Study questions: a nanobody and its target, one mutant at a time

The target is the SRA1/Sec31 domain-containing protein from fabids, and the binder is a nanobody. Every structure and every outcome below is computed; none is a laboratory measurement. Residue numbers simply count along each chain as shown.

Target sequence: MSHQKSVITTLTRLFNETSEALGGARANPGKKREIEDNSRKIGALFAKLNSGDISRNAADKLVQLCQALDNGDFGTALQIQVLLTTSEWDECNFWLATLKRMIKTRQNVRL
Starting nanobody, the first parent: QVQLVESGGGLVQAGGSLRLSCAASGFTGIIDIMHWYRQAPGKEREWVAAIVADTGTPHYADSVKGRFTISRDNAKNTVYLQMNSLKPEDTAVYYCNVLIETSSFEWRRYWGQGTQVTVSS

Backbone model:
């Protein structure tokens, strides 16, 4: 339970920071579509986390990924994202590409 | 249509080496990750190695670390698996798998038909 809340907190911050990097409210139409897609995909993940509709293996990896993000360790976060793609594809594919995209965007932002 | 063509399988004695290749063609988009999986008789398919296409960063299952090396040639859209110090336990059908990012923010996963590797003791 607290692990799910921690994951939602970290990924919400990642989404917000990524959205700002894309221009936020002033994003051009292409960037606005990216922000909207990110929101939809991450929202689907949050719905699964809130309902408990997520496997233990996927949840454990998401916790580890978020701990890496909290420490600014984007390399480790991307490595765990590869492992989710490799082992949890059938469950996670809807939001995996979006997660990678946000992590890479955040990695390139200086704040 | 997307095609993945594996080659390089065969019969080899324990301690020997083989090099697998898999060439991807007929796709649109960008190859993101290339993988090798294997399936031994009576067992579930298991992941062996992956390589991130743009960075070349490799990842390995614990059972093959130090013995297998994954690499790629982006100009040929080809992934390789150099398998050294082969053991009878490595006997399996080896499958190539690629993850392709499309222009609509979607990923597609494709499988090859497999190539047999047999390691005799």
């Amino acid at each position: 339970m607290s692990h799910q809340k921690s994951v939602i907190t970290t990924l919400t911050r990642l989404f917000n920071e990524t959205s700002e990097a894309l221009g936020g409210a002033r994003a051009n139409p292409g960037k606005k579509r990216e922000i909207e897609d990110n929101s939809r995909k991450i929202g689907a993940l949050f719905a699964k986390l809130n309902s408990g509709d997520i496997s233990r293996n996927a949840a454990d990896k998401l916790v580890q990924l978020c701990q890496a993000l909290d420490n600014g360790d984007f390399g480790t976060a991307l490595q765990i994202q590869v492992l989710l793609t490799t082992s949890e594809w059938d469950e996670c594919n809807f939001w995996l590409a979006t997660l990678k995209r946000m992590i890479k965007t955040r990695q390139n932002v200086r704040l | 249509q997307v095609q993945l063509v594996e080659s390089g399988g065969g019969l080899v004695q324990a301690g020997g080496s083989l090099r697998l290749s898999c060439a991807a063609s007929g796709f649109t988009g960008i190859i993101d990750i290339m993988h090798w999986y294997r399936q031994a008789p009576g067992k579930e398919r298991e992941w062996v190695a992956a390589i991130v296409a743009d960075t070349g960063t490799p990842h390995y299952a614990d059972s093959v670390k130090g013995r297998f090396t994954i690499s790629r040639d982006n100009a040929k859209n080809t992934v390789y698996l150099q398998m050294n110090s082969l053991k009878p336990e490595d006997t399996a059908v080896y499958y190539c798998n690629v993850l392709i990012e499309t222009s609509s923010f979607e990923w597609r996963r494709y499988w090859g038909q497999g190539t047999q590797v047999t390691v005799s003791s």

1. In the computational model, does the double swap D32A and R109Y tighten or loosen the complex with the target? Prediction: It loosens the complex, by a large margin. In the parent, binder D32 in CDR1 forms a salt bridge with target K100, and binder R109 in CDR3 packs against target W89. With A32 and Y109 in place, the model no longer settles on a reliable placement, so there are no new contacts to read. A likely contributor is the lost negative charge, since alanine cannot pair with a lysine, but the two swaps are not separated here. The parent stays as it is.

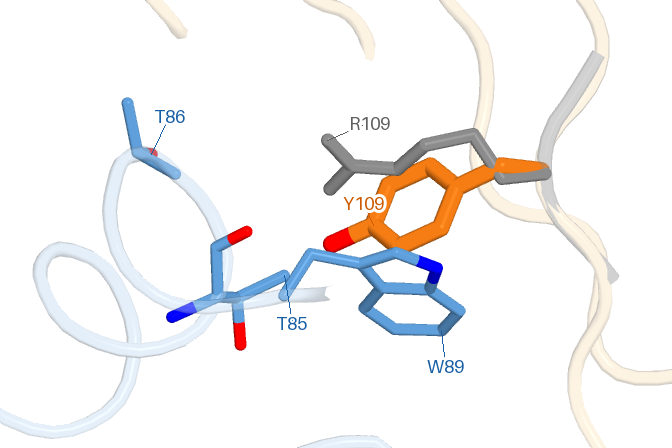
Close-up of R109Y, laid onto the earlier design's pose, with the old side chain in gray, the new one in orange and target residues T85, T86 and W89 in blue. Here and below, any dashes link polar atoms that lie close in one sampled model; some don't hold up in repeat predictions, and the text doesn't count them.

2. Can I order the mutant with F105V and W107G without worrying about losing binding? Prediction: No, binding likely drops, and heavily. Both positions are in CDR3. In the parent, binder F105 rests on target R101, while binder W107 covers a broad patch made of target W89, L96, A97 and K100. The mutant has no dependable modelled pose. Glycine has no side chain to cover that patch, which probably matters, although F105V may also contribute. The parent is kept.

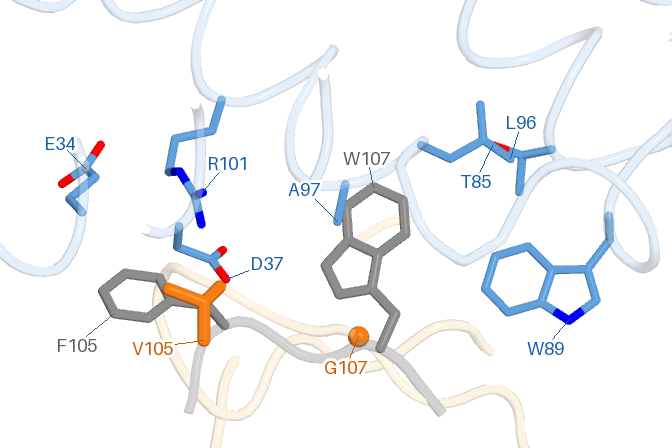
Close-up of F105V and W107G, with target residues E34, D37, T85, W89, L96, A97 and R101.

3. Suppose A50K and F105D were present. Would this binder become a poorer binder of the target? Prediction: Yes, a much poorer one. Binder A50 in CDR2 makes only marginal contact with target T86, and binder F105 in CDR3 packs on target R101. After the swaps, the predicted placement is not trustworthy. An aspartate near R101 might look attractive on charge alone, so the result is a caution against reasoning from one pair of residues. One possible reason is that K50 adds positive charge facing a target surface already rich in lysine and arginine. The parent does not change.

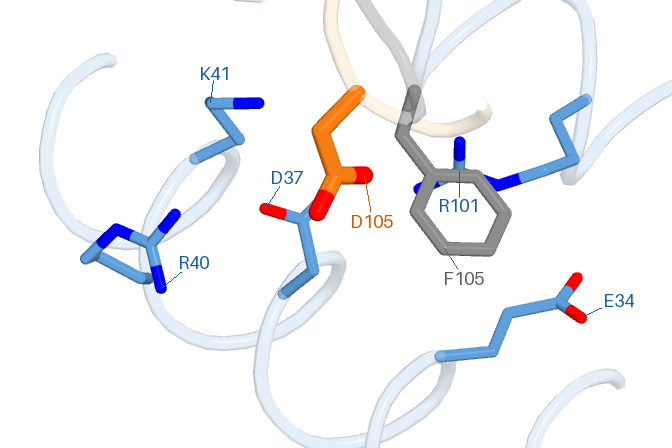
Close-up of F105D, laid onto the earlier design's pose, with target residues E34, D37, R40, K41 and R101.

4. What's the binding verdict on F105L with W107Y? Prediction: Favorable: much stronger binding. In CDR3, binder L105 still packs on target R101, and its backbone now hydrogen-bonds to target K41. Binder Y107 keeps W107's packing on target W89, L96 and A97, gives up K100, and gains a hydrogen bond to target Q81. Elsewhere, binder H35 gains a hydrogen bond to target T85, S104 and E106 gain contacts with K41, and Y37 loses its bond to the backbone of T86. Tyrosine plausibly suits this spot because it is both aromatic and polar, though F105L shares the credit. This mutant becomes the parent, carrying both swaps forward.

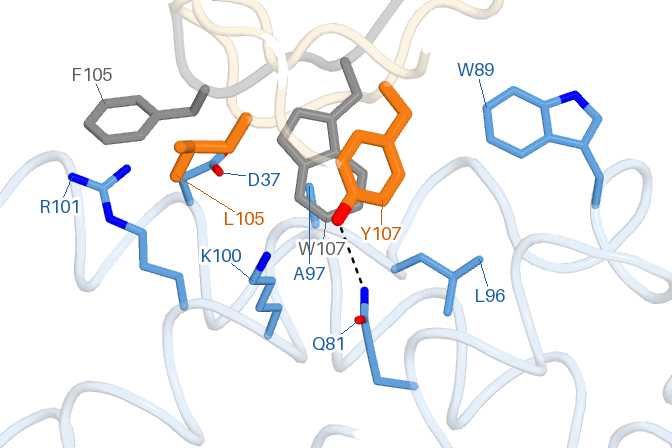
Close-up of W107Y and F105L, with target residues D37, Q81, W89, L96, A97, K100 and R101.

5. How would H59Y and R109L together change the interaction with the target? Prediction: They would weaken it greatly. Binder H59 in CDR2 packs on target Q79 and V82, and binder R109 in CDR3 lies against target W89. The mutant leaves the model without a convincing pose, so the fate of those contacts is unknown. Leucine at 109 gives up arginine's charge and polarity, which may hurt, but H59Y could be just as responsible. The parent from question 4 remains.

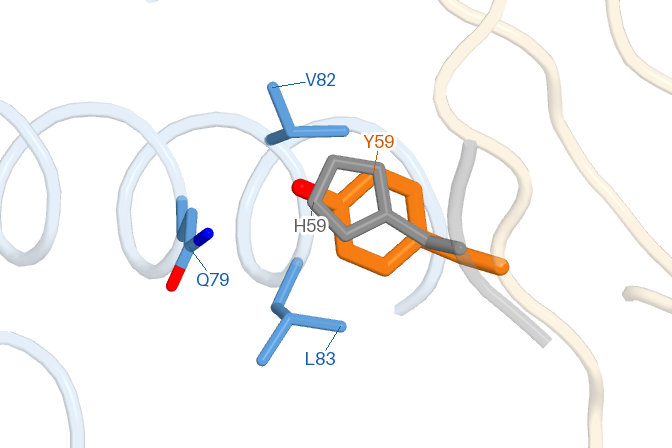
Close-up of H59Y, with target residues Q79, V82 and L83.

6. In the computational model, does I33T with S103L tighten or loosen the complex? Prediction: It tightens the complex, by a clear but not dramatic step. The contacts do not explain why. Binder I33 in CDR1 packs on target V82, and T33 keeps no lasting contact with the target. Binder position 103 in CDR3 has none before or after. The modelled complex even loses the hydrogen bond from binder H35 to target T85 and the one from the backbone of binder L105 to target K41. A contact list is not a full account of predicted binding. Both swaps carry forward in the new parent, alongside L105 and Y107.

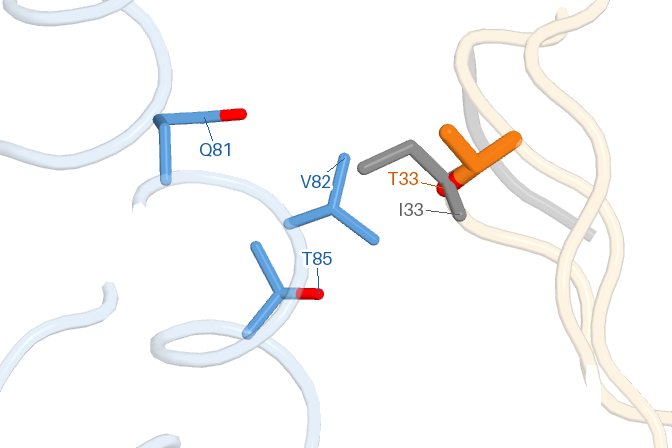
Close-up of I33T, with target residues Q81, V82 and T85.

7. Can I order L99Q plus S104Y without worrying about losing binding? Prediction: No, binding likely drops, though less severely than in the worst mutants so far. Both positions are in CDR3. Binder L99 packs on target T85 and W89; Q99 keeps that packing and adds a hydrogen bond to T85. Binder S104 hardly meets target K41, whereas Y104 reaches it with a backbone hydrogen bond. The one listed loss is binder D32's packing on target K100. So the tally looks fuller while the prediction is worse. Perhaps a polar glutamine is a poor match for the greasy face of W89. The parent stands.

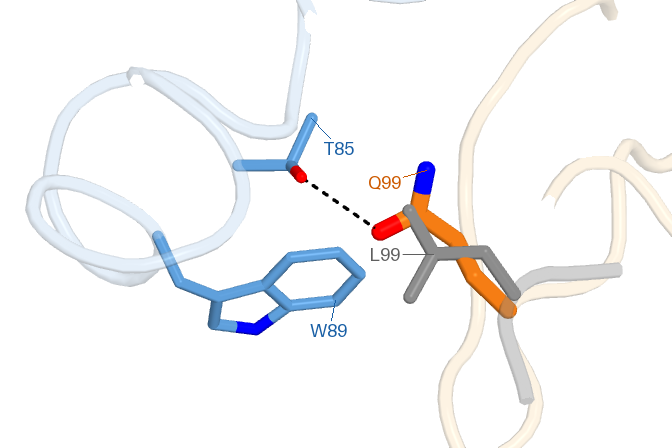
Close-up of L99Q, with target residues T85 and W89.

8. Suppose H59N and L99S were present. Would this binder become a poorer binder of the target? Prediction: Yes, a far poorer one. Binder H59 in CDR2 packs on target Q79 and V82, and binder L99 in CDR3 packs on target T85 and W89. The mutant yields no pose worth trusting. Both replacements are smaller and polar, so they probably offer less surface to V82 and W89. Which swap does more harm cannot be told from this pair. The parent is retained.

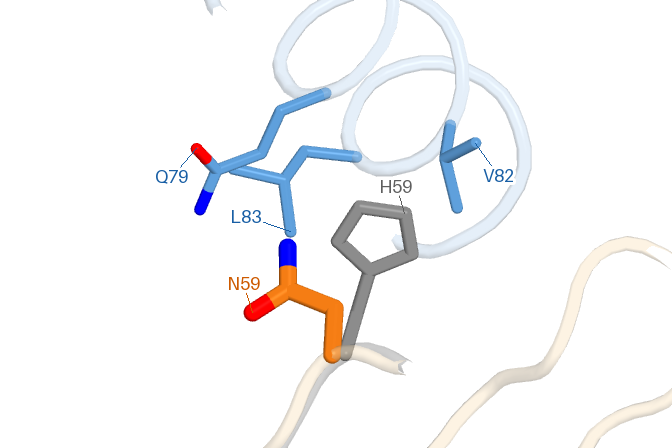
Close-up of H59N, laid onto the earlier design's pose, with target residues Q79, V82 and L83.

9. What's the binding verdict on V52T with Y107F? Prediction: Unfavorable: much weaker binding. This time the model does give contacts to compare. Binder V52 in CDR2 lies at the margin of target V82 and K100, and T52 keeps only the edge of V82. Binder Y107 in CDR3 hydrogen-bonds to target Q81 and packs on T85, W89, L96 and A97; F107 keeps the last three but loses Q81 and T85. New hydrogen bonds from binder Y37 and R109 to the target's backbone, at T86 and T85, do not rescue the prediction. Phenylalanine is tyrosine without the hydroxyl, so the lost polar contact is a reasonable suspect, with V52T not excluded. The parent is unchanged.

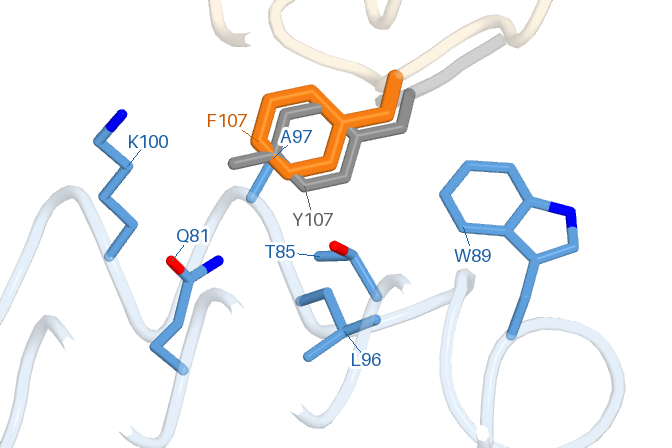
Close-up of Y107F, with target residues Q81, T85, W89, L96, A97 and K100.

10. How would D32Q and V52F change the interaction with the target? Prediction: They would weaken it severely. Binder D32 in CDR1 both packs on target K100 and forms a salt bridge with it. Binder V52 in CDR2 only grazes target V82 and K100. Once swapped, neither residue can be placed with confidence. Glutamine is polar and close to aspartate in size but carries no negative charge, which fits a need for charge opposite K100. The bulkier F52 could also be at fault. The parent holds.

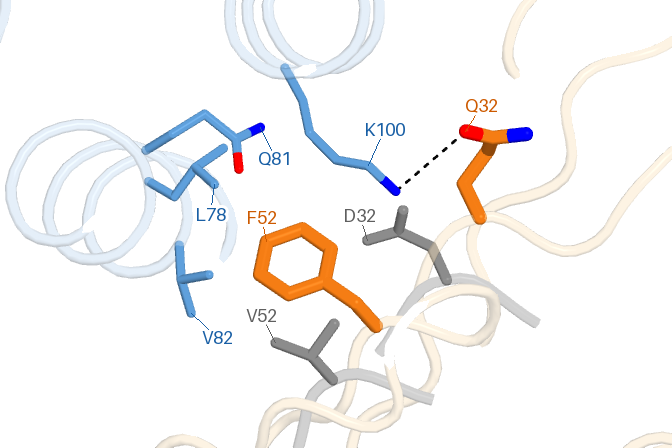
Close-up of V52F and D32Q, with target residues L78, Q81, V82 and K100.

11. In the computational model, does the triple swap D54Y, Y107R and R109V tighten or loosen the complex? Prediction: It loosens the complex, by a wide margin. Binder D54 in CDR2 forms a salt bridge with target K104. In CDR3, binder Y107 bonds to target Q81 and packs on T85, W89, L96 and A97, while binder R109 packs on W89. The mutant has no reliable modelled pose. Y54 has no negative charge to offer K104, a likely part of the problem, but three swaps at once leave the blame shared. The parent goes on as before.

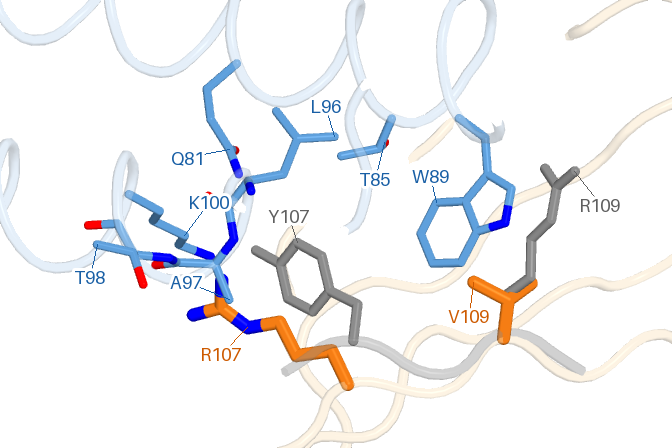
Close-up of Y107R and R109V, laid onto the earlier design's pose, with target residues Q81, T85, W89, L96, A97, T98 and K100.

12. Can I order H59Y together with L99Y without worrying about losing binding? Prediction: No, binding likely drops, and by a lot. Yet the contacts look healthy. Binder Y59 in CDR2 still packs on target Q79 and V82. Binder Y99 in CDR3 still packs on target T85 and W89 and adds a hydrogen bond to the backbone of T85. Binder E101 gains a salt bridge with target R101, and binder L105 gains contacts with D37 and K41. The losses are binder W47's packing on target L83 and binder E106's on K41. These changes do not account for so large a fall. The parent is not replaced.

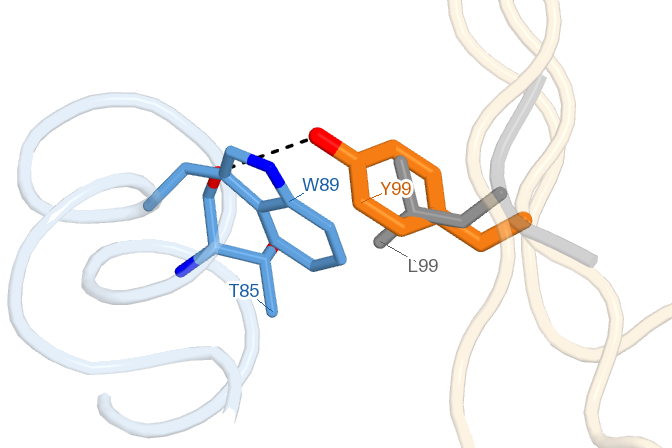
Close-up of L99Y, with target residues T85 and W89.

13. Suppose D32L, D54N and L99F were present. Would this binder become a poorer binder of the target? Prediction: Yes, a far poorer one. Binder D32 in CDR1 pairs with target K100, binder D54 in CDR2 pairs with target K104, and binder L99 in CDR3 packs on target T85 and W89. The mutant cannot be positioned with any certainty. Two of its swaps remove negative charges that face target lysines, which probably costs attraction. L99F may add to the damage. The parent stays.

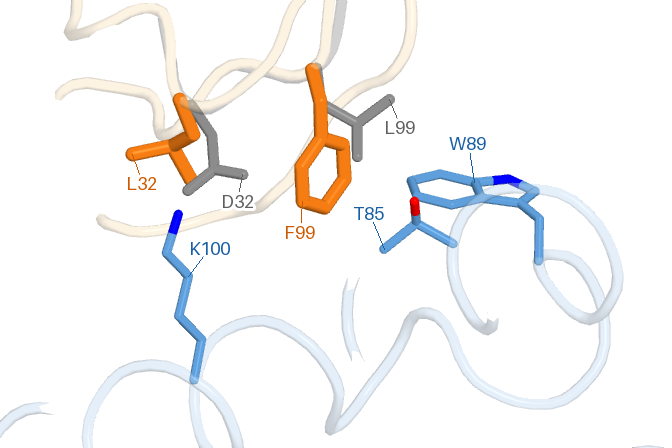
Close-up of L99F and D32L, laid onto the earlier design's pose, with target residues T85, W89 and K100.

14. What's the binding verdict on Y107W with R109S? Prediction: Unfavorable: much weaker binding. In CDR3, binder W107 keeps all of Y107's packing on target T85, W89, L96 and A97 and adds K100, but the hydrogen bond to target Q81 is gone. Binder S109 still packs on W89, as R109 does. Binder E106 also lets go of target K41. Greasy, aromatic coverage is intact, so the missing polar contact at Q81 is the likelier reason, with some doubt because R109S came along. The parent is kept.

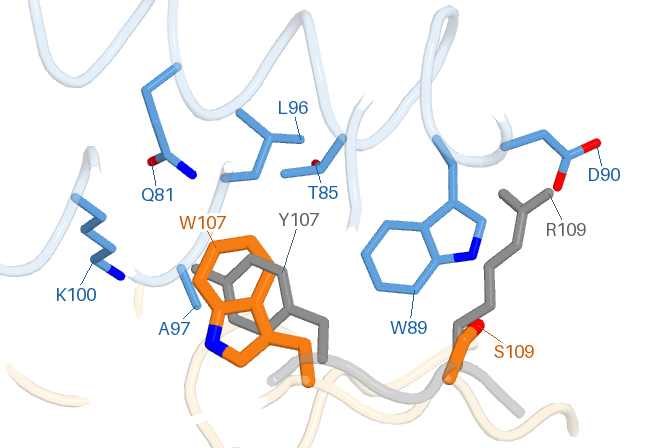
Close-up of Y107W and R109S, with target residues Q81, T85, W89, D90, L96, A97 and K100.

15. How would D54E, L105I and R109K change the interaction with the target? Prediction: They likely wouldn't change it. Binder E54 in CDR2 keeps the salt bridge with target K104. In CDR3, binder I105 still packs on target R101, adds A97 and gains a backbone hydrogen bond to K41, while binder K109 packs on W89 just as R109 does. Each swap preserves charge or greasy character, which is probably why so little moves. With no predicted gain, the parent remains and none of the three is carried forward.

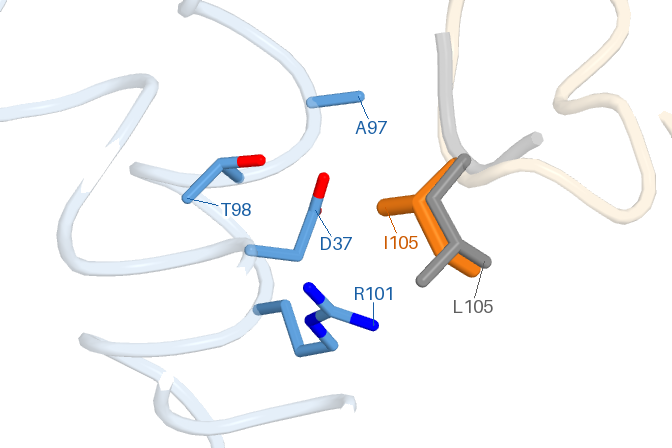
Close-up of L105I, with target residues D37, A97, T98 and R101.

16. In the computational model, does L99I with R109N tighten or loosen the complex? Prediction: Neither; the modelled complex is about as strong as before. In CDR3, binder I99 packs on target T85 and W89 exactly as L99 does, and binder N109 still packs on W89. Binder Y37, in the framework, gains a hydrogen bond to the backbone of target T86. Isoleucine matches leucine in size and greasiness, which fits the flat result. N109 suggests that a positive charge is not essential at that position in this parent. The parent carries on without these swaps.

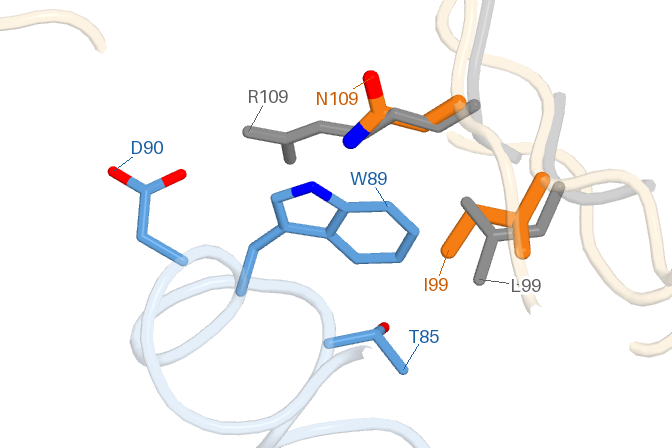
Close-up of L99I and R109N, with target residues T85, W89 and D90.

17. Can I order A50L, H59F and L105S together without worrying about losing binding? Prediction: Yes, binding should improve, by a clear step. In CDR2, binder L50 packs on target V82, which A50 scarcely reaches, and binder F59 holds Q79 and V82 and adds L83. In CDR3, binder S105 trades packing on target R101 for a hydrogen bond to it, plus a backbone bond to K41. Some contacts go: binder D32's packing on K100, W47's on L83 and L99's on W89. Larger greasy side chains facing V82 and L83 plausibly help, though the three swaps share the credit. All three carry forward in the new parent.

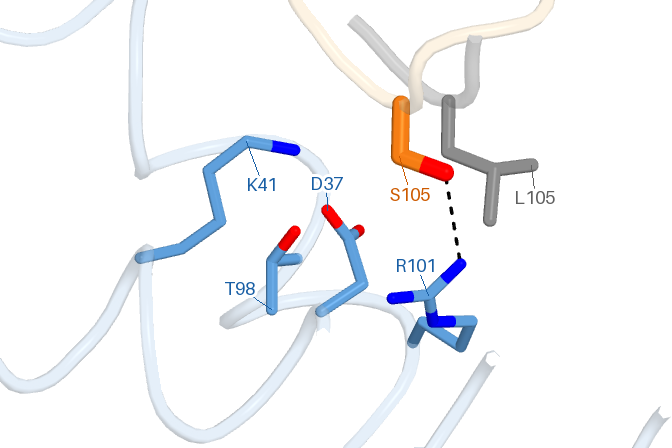
Close-up of L105S, with target residues D37, K41, T98 and R101.

18. Suppose S104R and Y107R were present. Would this binder become a poorer binder of the target? Prediction: Yes, a much poorer one. Both swaps are in CDR3. Binder S104 has a backbone hydrogen bond to target K41; R104 loses it and merely skirts D37 and R101. Binder Y107 bonds to target Q81, pairs backbone to backbone with N93, and packs on N93, L96 and A97. R107 keeps Q81 but loses N93 and L96, and sits close to K100. A new salt bridge from binder E101 to K100 does not compensate. Placing like charges together is a probable cost. The parent survives.

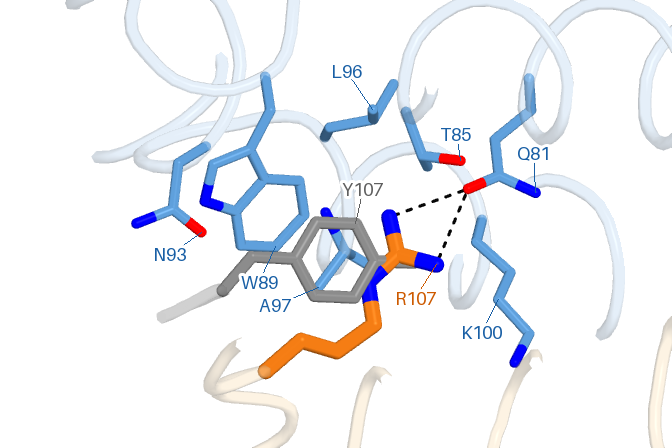
Close-up of Y107R, with target residues Q81, T85, W89, N93, L96, A97 and K100.

19. What's the binding verdict on F59Y with Y107H? Prediction: Unfavorable: much weaker binding. Binder Y59 in CDR2 keeps target Q79 and V82 but loses L83. Binder H107 in CDR3 packs on target W89 and A97, without Y107's bonds to Q81 and N93 or its packing on L96. Binder L99 regains W89, while H35, V52 and E101 each lose a packing contact. Histidine is a smaller ring that here makes fewer contacts, a likely factor, with F59Y sharing the blame. The parent is final.

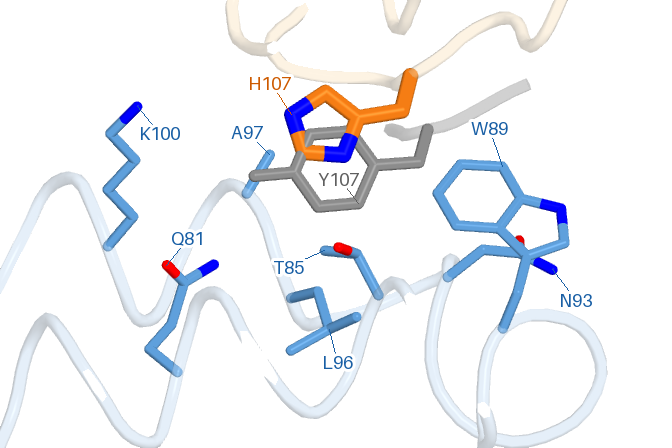
Close-up of Y107H, with target residues Q81, T85, W89, N93, L96, A97 and K100.

The overall best is therefore the parent from question 17. Relative to the start it carries I33T, A50L, H59F, S103L, F105S and W107Y, and it is predicted to bind far better.

Final sequence: QVQLVESGGGLVQAGGSLRLSCAASGFTGIIDTMHWYRQAPGKEREWVALIVADTGTPFYADSVKGRFTISRDNAKNTVYLQMNSLKPEDTAVYYCNVLIETLSSEYRRYWGQGTQVTVSS

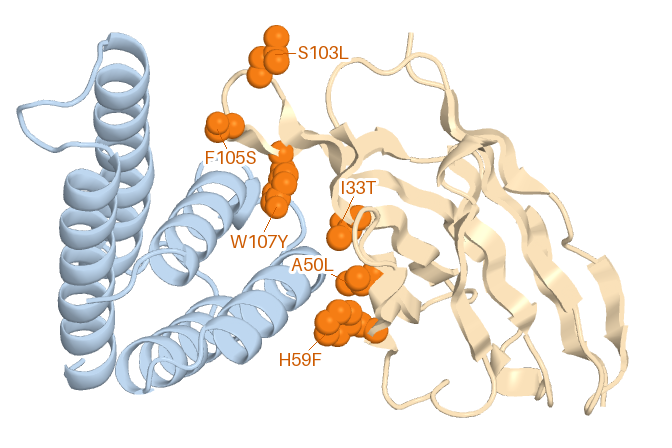
The whole final complex, with the target in pale blue, the binder in pale orange, and the side chains that differ from the start shown as orange spheres.

What does this target want from a binder? The predictions favor negative charge at binder positions 32 and 54, facing target K100 and K104. Every mutant lacking either charge falls sharply, always with other swaps present, while glutamate at 54 is tolerated. They favor tyrosine at 107, which joins aromatic packing near L96 and A97 to a hydrogen bond with Q81; phenylalanine, tryptophan, histidine, arginine and glycine all appear only in weaker mutants. At 50 and 59, leucine and phenylalanine suit the greasy patch around V82 and L83, whereas lysine at 50, and asparagine or tyrosine at 59, appear only in losing combinations. Position 99 seems to want a mid-sized greasy side chain, leucine or isoleucine, rather than a polar or aromatic one. Position 109 accepts arginine, lysine or asparagine, and greasy replacements there are best avoided. Position 105 is more forgiving: leucine, isoleucine and serine all appear in mutants that hold or gain. Above all, the predictions advise against adding positive charge beside this lysine- and arginine-rich surface, and against judging a mutant by its number of contacts alone.